# Antibody recognition of a DUF433 domain-containing protein

The target is a DUF433 domain-containing protein from Sulfolobaceae.

Target sequence: MEWKFNTSKAKPKPGPACLVDEIEETPKLRELFSRAGIKTGHGSPAHRIVSEVIIKVFKERKLTPREIAEKYSSVPNFQEILLEIVKEASRKGELSEDLINVSTLEELEERLG

Starting antibody Fv, numbered sequentially along each chain: VH: QVQLVQSGAEVKKPGASVKVSCKASGYNFGKYEIHWVRQAPGQGLEWMGYIFPSFGKTKYNEKFRGKATMTSDTSASTAYMELSSLRSDDTAVYYCARENLFGSALKYWGQGTTVTVSS VL: DIVMTQSPSTLSASVGDRVTITCKASQDIYYGLAWYQQKPGKAPKLLISDTDTLESGVPSRFSGSGSGTEFTLTISSLQPDDFATYFCQQDSSSSTTFGQGTKLEIK

In silico complex, binder last:
């Protein structure tokens, strides 16, 4: 029913902060954060953005994709950042694989219901 | 200059309610979480919850669900916290605080509102 | 919820001392850790965000470090203004917990 972190990948994972670090440091996200002037690394603004997307939008469902995009509307290209976070989290098994190819905010909201 | 100014001290009897205000200035009020934190006499800090004023969305520490109600008035740039069914162990200083940019750390704090519940 | 345990609860030290306060989390945290200073009758003041980021206006004798579940606040050369209570804070996107505090007293 609800989206959850996917644990189907069968090897030991580092702690939750390390998984967020892996997502934020992917080549595309590193580039997008750099162009937006957002520092990356553990405990950085990028780390907190990635964590907030995964937890508030997907784990806790406290914010919709549109709402978190509005919160970060001053961040250049935030919608692209958001969609790339979702894609990478899905590729790494943290979110449903169905989300890998979502290309718009509207598609994402429809998938989340 | 970001500033949070809270309403004045309150003395209440058990069973009453109290509503504490937190007026914000110097920033876009609706864009940042406002957190509420309490501190009982001689004790540590205890997180109560937050509100996103633009969305009216809240998250409560489960300990305070049903006790605290957080609201806001964006046109007045003011957050509110109401405590119901007061008991003597609700005696504390109550702080509002705003989240840091890109973070949950609480950078800006109100001066605190002392609520005393005498039995 | 994530439990934050500070040690020590009370610390006696002299001006000029190097002081270390430790915070231990019950599980890994997604965000970095924050440190606050509080003096009697005053609101807490943010010293360090994101584990090791010194907030503007905070003296450079304060530093933070740590990872995983264990974090420290260090004051390299204690000054009279530093006698206060110190709190750590973890914050996930959905919740926040504080350590119980460390009271730093003059010896």
């Amino acid at each position: 029913m609800e989206w959850k972190f996917n644990t189907s990948k069968a090897k030991p994972k580092p702690g939750p902060a390390c998984l967020v670090d892996e997502i934020e440091e992917t080549p595309k996200l590193r580039e997008l954060f750099s162009r937006a002037g957002i520092k990356t690394g553990h405990g950085s603004p990028a780390h907190r953005i990635v964590s907030e997307v995964i937890i508030k939008v997907f784990k806790e469902r406290k914010l919709t994709p549109r709402e978190i995009a509005e919160k970060y509307s001053s961040v250049p290209n935030f919608q692209e950042i958001l969609l790339e976070i979702v894609k990478e989290a899905s590729r790494k098994g943290e979110l449903s694989e169905d989300l890998i190819n979502v290309s718009t905010l509207e598609e994402l909201e429809e998938r989340l219901g | 200059q970001v500033q949070l100014v809270q309403s004045g001290a309150e003395v209440k009897k058990p069973g009453a309610s109290v509503k504490v205000s937190c007026k914000a200035s110097g920033y876009n009020f609706g864009k940042y979480e406002i957190h509420w934190v309490r501190q009982a006499p001689g004790q540590g800090l205890e997180w109560m919850g937050y509100i996103f004023p633009s969305f009216g969305k809240t998250k409560y520490n489960e300990k305070f669900r049903g006790k605290a109600t957080m609201t806001s008035d964006t046109s007045a740039s003011t957050a509110y916290m109401e405590l119901s069914s007061l008991r003597s162990d609700d005696t504390a200083v109550y702080y509002c605080a705003r989240e840091n940019l890109f973070g949950s750390a609480l950078k800006y704090w109100g001066q605190g509102t002392t609520v005393t519940v005498s039995s | 919820d994530i439990v934050m345990t500070q040690s020590p609860s009370t610390l006696s030290a002299s001006v000029g001392d190097r002081v270390t306060i430790t915070c231990k989390a019950s599980q890994d945290i997604y965000y970095g850790l924050a440190w606050y200073q509080q003096k009697p009758g005053k609101a807490p003041k943010l010293l360090i965000s994101d584990t090791d980021t010194l907030e503007s206006g905070v003296p450079s004798r304060f530093s933070g470090s740590g990872s995983g579940t264990e974090f420290t606040l260090t004051i390299s050369s204690l000054q009279p203004d530093d006698f206060a209570t110190y709190f750590c804070q973890q914050d996930s996107s959905s919740s926040t917990t504080f350590g119980q505090g460390t009271k730093l007293e003059i010896k």

All structures and binding effects here are a prediction model's plausible guesses, and none has been measured.

## Design 1

The replacements are heavy-chain Lys57Arg/light-chain Ser93Gly. In the starting baseline, the lysine forms a salt bridge with target Glu67 and hydrogen-bonds to the backbone of target Lys62, while the serine rests against target Ile55. The pair is expected to hurt greatly. No reliable binding geometry emerges, and neither replacement can be singled out.

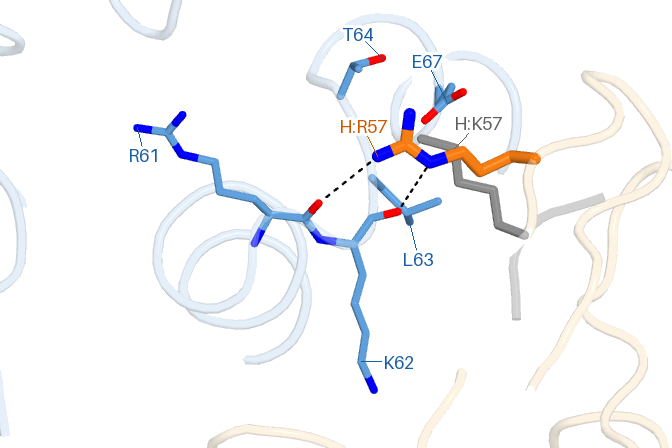
Heavy-chain Lys57Arg, with the old side chain gray, the new one orange, and target residues including Lys62 and Glu67 blue. The close-ups each come from a single predicted structure, whose polar contacts are dashed; only those that persist from model to model count as bonds in the text.

## Design 2

In heavy-chain Leu101Ile/light-chain Tyr30Ile, the original leucine has no consistent partner, whereas the tyrosine touches target Pro16 and Ile55 and makes a backbone hydrogen bond to target His47. The design is inferior by the score. Its placement is too uncertain to show why.

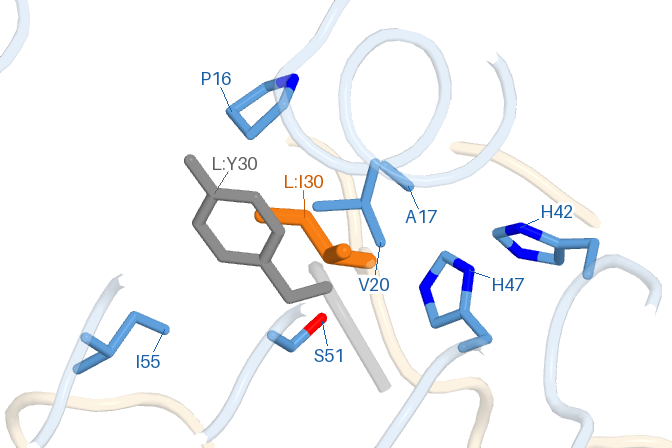
Light-chain Tyr30Ile, overlaid on the earlier pose near target Pro16, His47 and Ile55.

## Design 3

Heavy-chain Lys31Ile/light-chain Tyr30Ile changes the same tyrosine together with a CDR-H1 lysine that only grazes target Lys71 and Ser73. This combination is expected to help and becomes the baseline.

Heavy-chain Ile31 lies against target Lys71, and light-chain Ile30 keeps the contacts with target Pro16 and His47. Heavy-chain Lys59 gains a salt bridge to target Glu60, heavy-chain Phe102 reaches target Ile38, and light-chain Ser93 hydrogen-bonds to target Glu52. Removing a positive charge beside a target lysine may contribute, although that replacement is not tested alone.

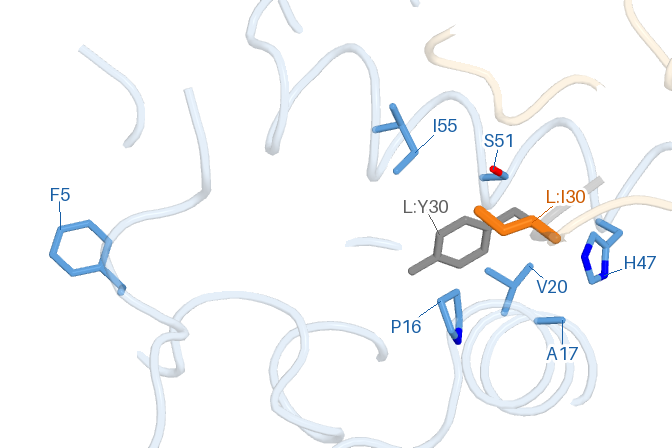
Light-chain Tyr30Ile with target Pro16, His47 and Ile55.

## Design 4

Heavy-chain Leu101Ile alone alters a CDR-H3 leucine that now sits against target Lys71 and Tyr72. By the score, the result is far inferior. No dependable pose is found, so perhaps branching next to the backbone fits poorly in this arrangement of the loop.

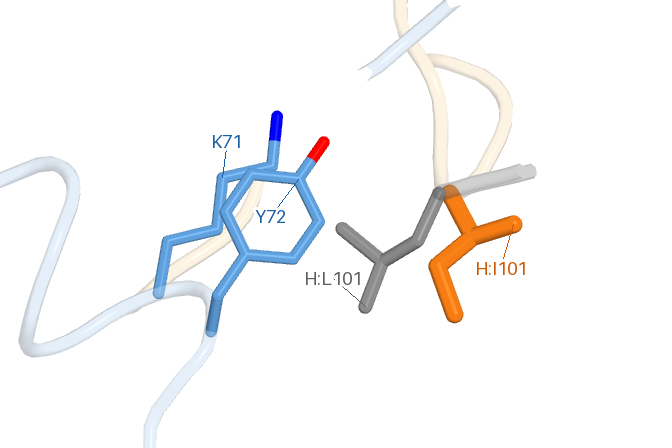
Heavy-chain Leu101Ile beside target Lys71 and Tyr72.

## Design 5

Next comes heavy-chain Glu33Asp/light-chain Ser93Asp. The glutamate bridges to target Lys56 and Lys71, close to the like-charged Glu52, and the serine contacts target Glu52, Ile55 and Lys56. The replacements are expected to hurt.

The antibody shifts, and neither aspartate finds a lasting partner. The shorter heavy-chain acid may fail to reach the lysines, while the new light-chain acid may be repelled by target Glu52.

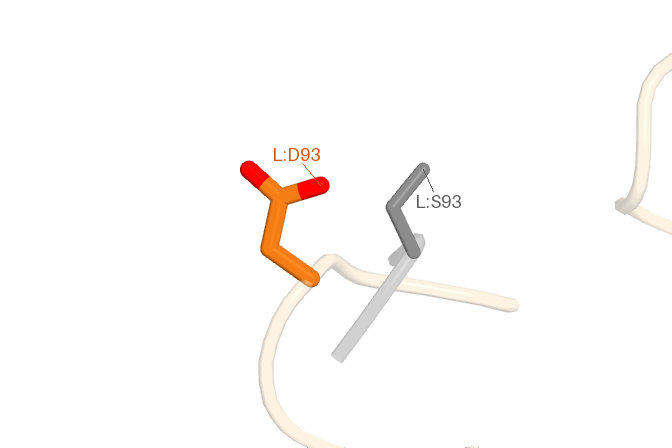
Light-chain Ser93Asp, with the old binder overlaid on the new pose and no target residue close enough to draw.

## Design 6

This design combines heavy-chain Leu101Glu with light-chain Ile30Leu/Tyr31His. The original leucine touches target Lys71 and Tyr72, and the isoleucine target Pro16 and His47. The tyrosine lies along target His47, Arg48 and Ser51, hydrogen-bonding to the latter two. The design is much inferior by the score and cannot be placed reliably. Losing both nonpolar packing and the tyrosine's hydrogen bonds is a possible cause.

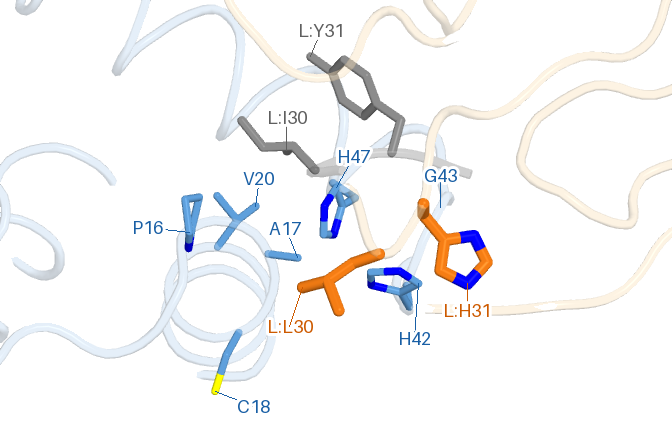
Light-chain Ile30Leu/Tyr31His, overlaid on the earlier pose near target Pro16, His42 and His47.

## Design 7

Heavy-chain Glu33Asp/light-chain Ile30Tyr shortens the acid paired with target Lys56 and Lys71 and restores tyrosine where isoleucine meets target Pro16 and His47. Together they are expected to hurt substantially. The antibody adopts a different pose, with the tyrosine against target Lys11 and His42 and the aspartate unpaired. The lost salt bridges may again contribute.

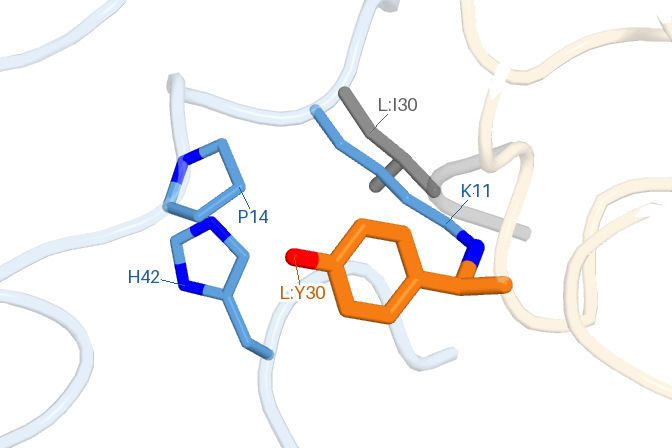
Light-chain Ile30Tyr near target Lys11, Pro14 and His42, with the old binder overlaid on the new pose.

## Design 8

Heavy-chain Lys57Asp reverses the charge of the CDR-H2 residue that contacts target Glu67 and the backbone of target Lys62. The design is superior by the score and becomes the baseline.

The aspartate forms a salt bridge with target Lys62, so charge complementarity is a likely reason. The whole pose also shifts, however. Heavy-chain Asn28 gains a hydrogen bond to target Glu70, heavy-chain Ile31 reaches target Leu63 and Glu67, and heavy-chain Glu33 escapes the like charge of target Glu52. In exchange, heavy-chain Phe52 and Phe55 leave target Lys71 and Glu67, respectively.

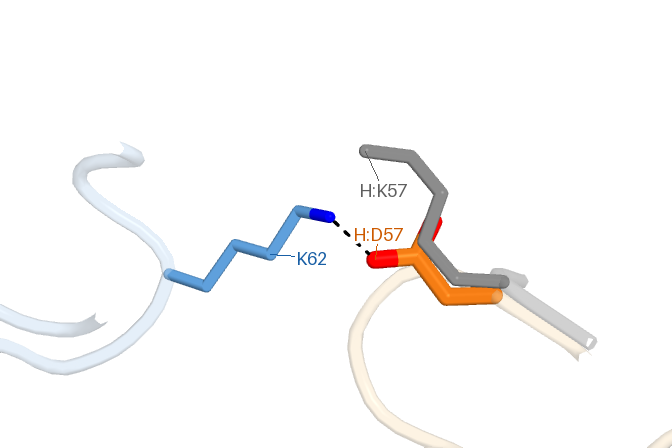
Heavy-chain Lys57Asp beside target Lys62, with the old binder overlaid on the new pose.

## Design 9

Heavy-chain Phe55Pro/Asp57Ile replaces two neighbours of target Lys62, a ring resting on it and the acid paired with it. This is expected to hurt. Isoleucine and heavy-chain Phe52 both touch that lysine, while proline hardly reaches it. Packing apparently fails to compensate for the salt bridge, though proline may also strain the loop.

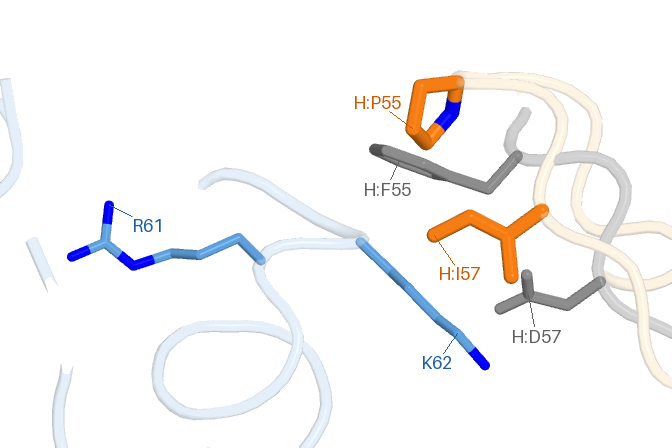
Heavy-chain Phe55Pro/Asp57Ile with target Arg61 and Lys62.

## Design 10

Heavy-chain Asp57Arg puts a base in place of the acid paired with target Lys62. The design is far inferior by the score, and its pose is unresolved. Repulsion from that lysine is a reasonable inference, consistent with the advantage of aspartate over lysine here.

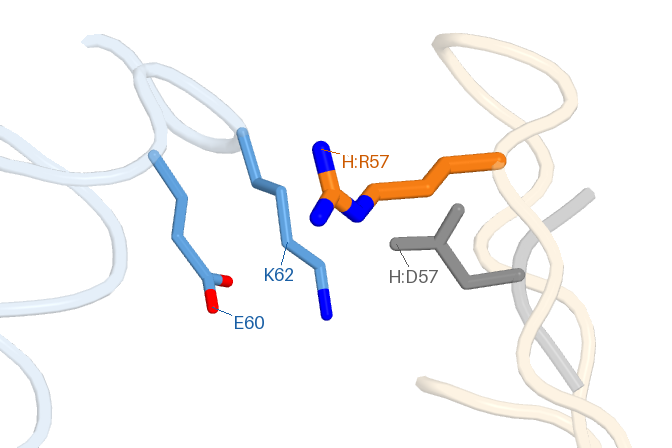
Heavy-chain Asp57Arg near target Glu60 and Lys62.

## Design 11

In heavy-chain Glu33Asp/Ser104Glu, the original glutamate now bridges only to target Lys56, and the serine brushes target Arg48. The score is essentially unchanged, and the baseline stays. The aspartate loses the bridge, and the new glutamate scarcely meets the arginine. That bridge may be dispensable in this pose, unless the two effects cancel.

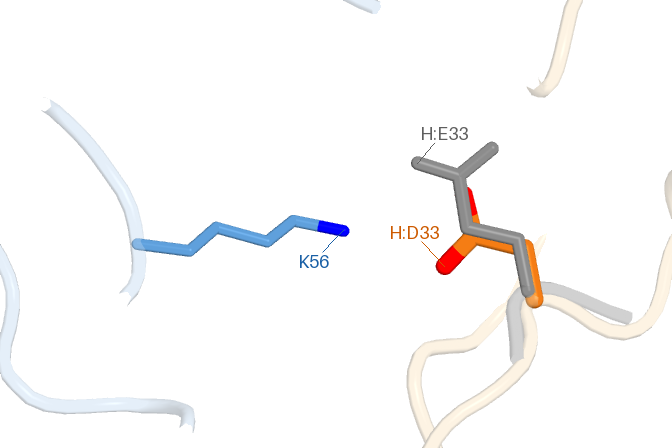
Heavy-chain Glu33Asp with target Lys56.

## Design 12

Heavy-chain Phe55Gln exchanges the ring lying on target Lys62 for an amide. It is expected neither to help nor to hurt and is not retained. Glutamine keeps the contact, joined by heavy-chain Phe52, which suggests that this position does not need an aromatic ring.

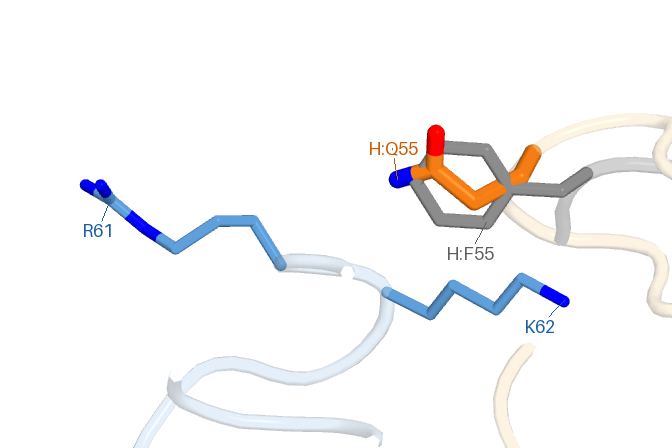
Heavy-chain Phe55Gln beside target Arg61 and Lys62.

## Design 13

Heavy-chain Asp57Pro accompanies light-chain Ile30Val/Ser93Ile. In the baseline, these positions contact target Lys62, His42 and Lys9, respectively. By the score, the design is inferior.

Proline touches target Lys62 without pairing its charge, valine only skims target Gly43, and isoleucine has no regular partner. Heavy-chain Glu99 also approaches the like-charged target Glu52. Any of these changes could contribute.

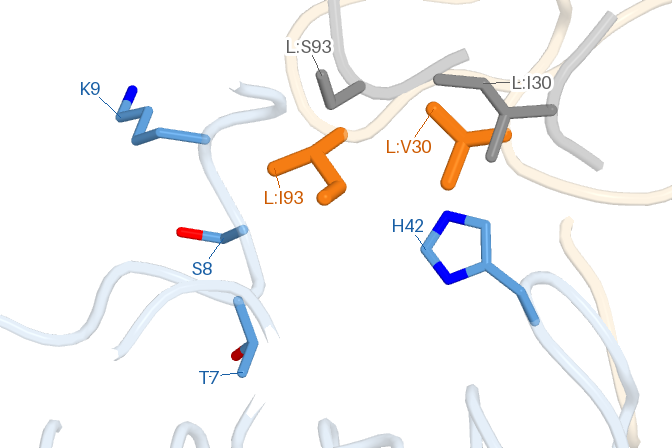
Light-chain Ile30Val/Ser93Ile near target Thr7, Ser8, Lys9 and His42.

## Design 14

Heavy-chain Leu101Ile is joined by light-chain Ser94Gly/Thr96Trp. The leucine contacts target Lys71 and Tyr72, while neither CDR-L3 residue consistently touches the target. The combination is expected to help and becomes the baseline.

Isoleucine lies against target Tyr72 and adds a backbone hydrogen bond to it. The glycine and tryptophan make no lasting target contact, and light-chain Asp50 loses a salt bridge to target Lys39. The contacts do not fully explain the contrast with design 4. The shifted pose or the light-chain replacements may accommodate isoleucine, but no single change can take the credit.

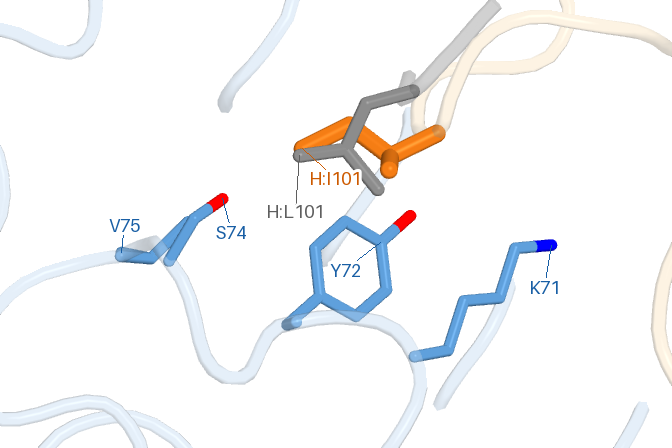
Heavy-chain Leu101Ile with target Lys71, Tyr72, Ser74 and Val75.

## Design 15

Heavy-chain Asn28Ile comes with light-chain Ile30Arg/Asp52Glu. The asparagine hydrogen-bonds to target Glu70, the original isoleucine touches target His42, and the aspartate pairs with target Lys39. The set is expected to hurt severely. No trustworthy pose results, possibly because separate points of attachment are disturbed at once.

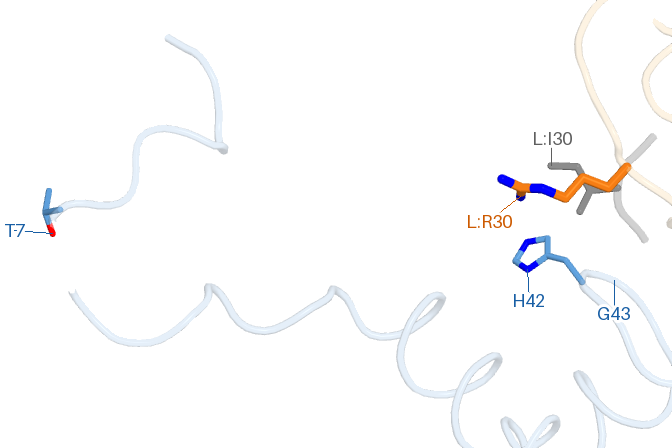
Light-chain Ile30Arg near target Thr7, His42 and Gly43.

## Design 16

Heavy-chain Ile101Tyr/Phe102Tyr alters the isoleucine on target Tyr72 and the phenylalanine nestled among target Ile38, Pro45, Ile49 and Tyr72. The design is greatly inferior by the score.

Heavy-chain Tyr101 keeps its predecessor's contacts and adds target Val75, but heavy-chain Tyr102 touches only target Pro45 and Arg48. The hydrophobic patch may disfavor a buried hydroxyl, or the bulkier neighbour may displace the ring.

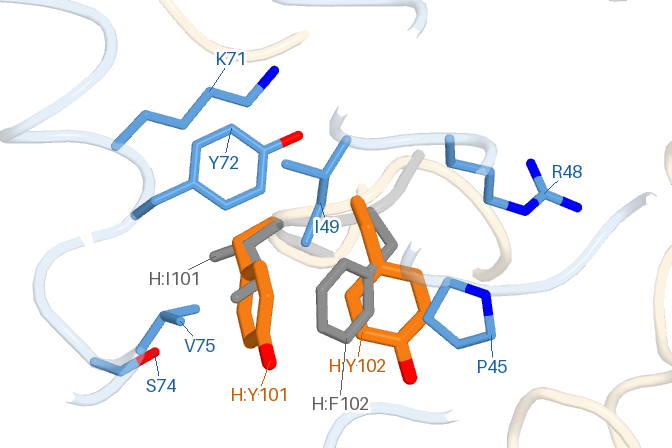
Heavy-chain Ile101Tyr/Phe102Tyr among target Pro45, Arg48, Ile49, Tyr72 and Val75.

## Design 17

Light-chain Asp28Asn neutralizes a CDR-L1 residue with no persistent target contact. The design is about level by the score, so the baseline stands. Asparagine is likewise unengaged, suggesting that this charge matters little.

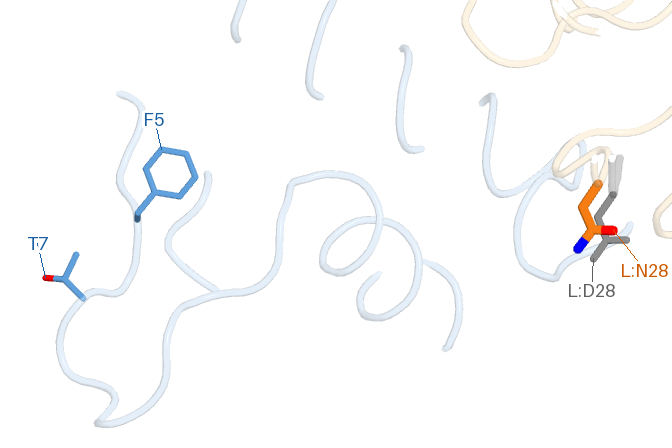
Light-chain Asp28Asn with target Phe5 and Thr7.

## The resulting antibody

Design 14 is the best overall and is far superior to the start by the score. It carries heavy-chain Lys31Ile/Lys57Asp/Leu101Ile and light-chain Tyr30Ile/Ser94Gly/Thr96Trp, and its interface is predicted with confidence.

Final sequence: VH: QVQLVQSGAEVKKPGASVKVSCKASGYNFGIYEIHWVRQAPGQGLEWMGYIFPSFGDTKYNEKFRGKATMTSDTSASTAYMELSSLRSDDTAVYYCARENIFGSALKYWGQGTTVTVSS VL: DIVMTQSPSTLSASVGDRVTITCKASQDIIYGLAWYQQKPGKAPKLLISDTDTLESGVPSRFSGSGSGTEFTLTISSLQPDDFATYFCQQDSSGSWTFGQGTKLEIK

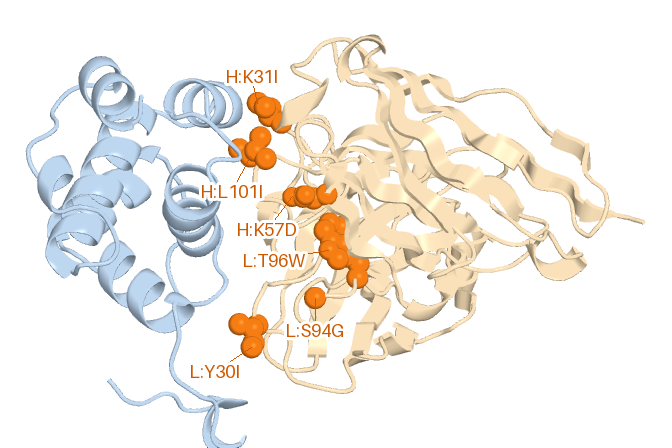
The whole final complex, with the target pale blue, the binder pale orange and side chains that differ from the start as orange spheres.

## What the target wants from a binder

The predictions favor a hydrophobic CDR-H3, with heavy-chain Phe102 among target Ile38, Pro45, Ile49 and Tyr72. Beside it, heavy-chain position 101 suits an aliphatic residue, the choice of leucine or isoleucine depending on context. Further packing comes from heavy-chain Ile31, Tyr32 and Phe52 around target Leu63 and Lys71, and from light-chain Ile30 and Tyr31 around target His42 and Arg48.

They also favor acids facing the target's basic residues. The clearest case is heavy-chain Asp57 with target Lys62. The final model also pairs heavy-chain Glu33 and Glu99 with target Lys56 and Lys71, and light-chain Asp52 and Asp91 with target Lys39 and Arg48, though none of these is tested alone.

Heavy-chain position 55 tolerates glutamine, and light-chain position 28 asparagine. The predictions disfavor a positive charge at heavy-chain position 57, combinations that remove its acid, tyrosines together at heavy-chain positions 101 and 102, and most attempts to replace several established contacts at once.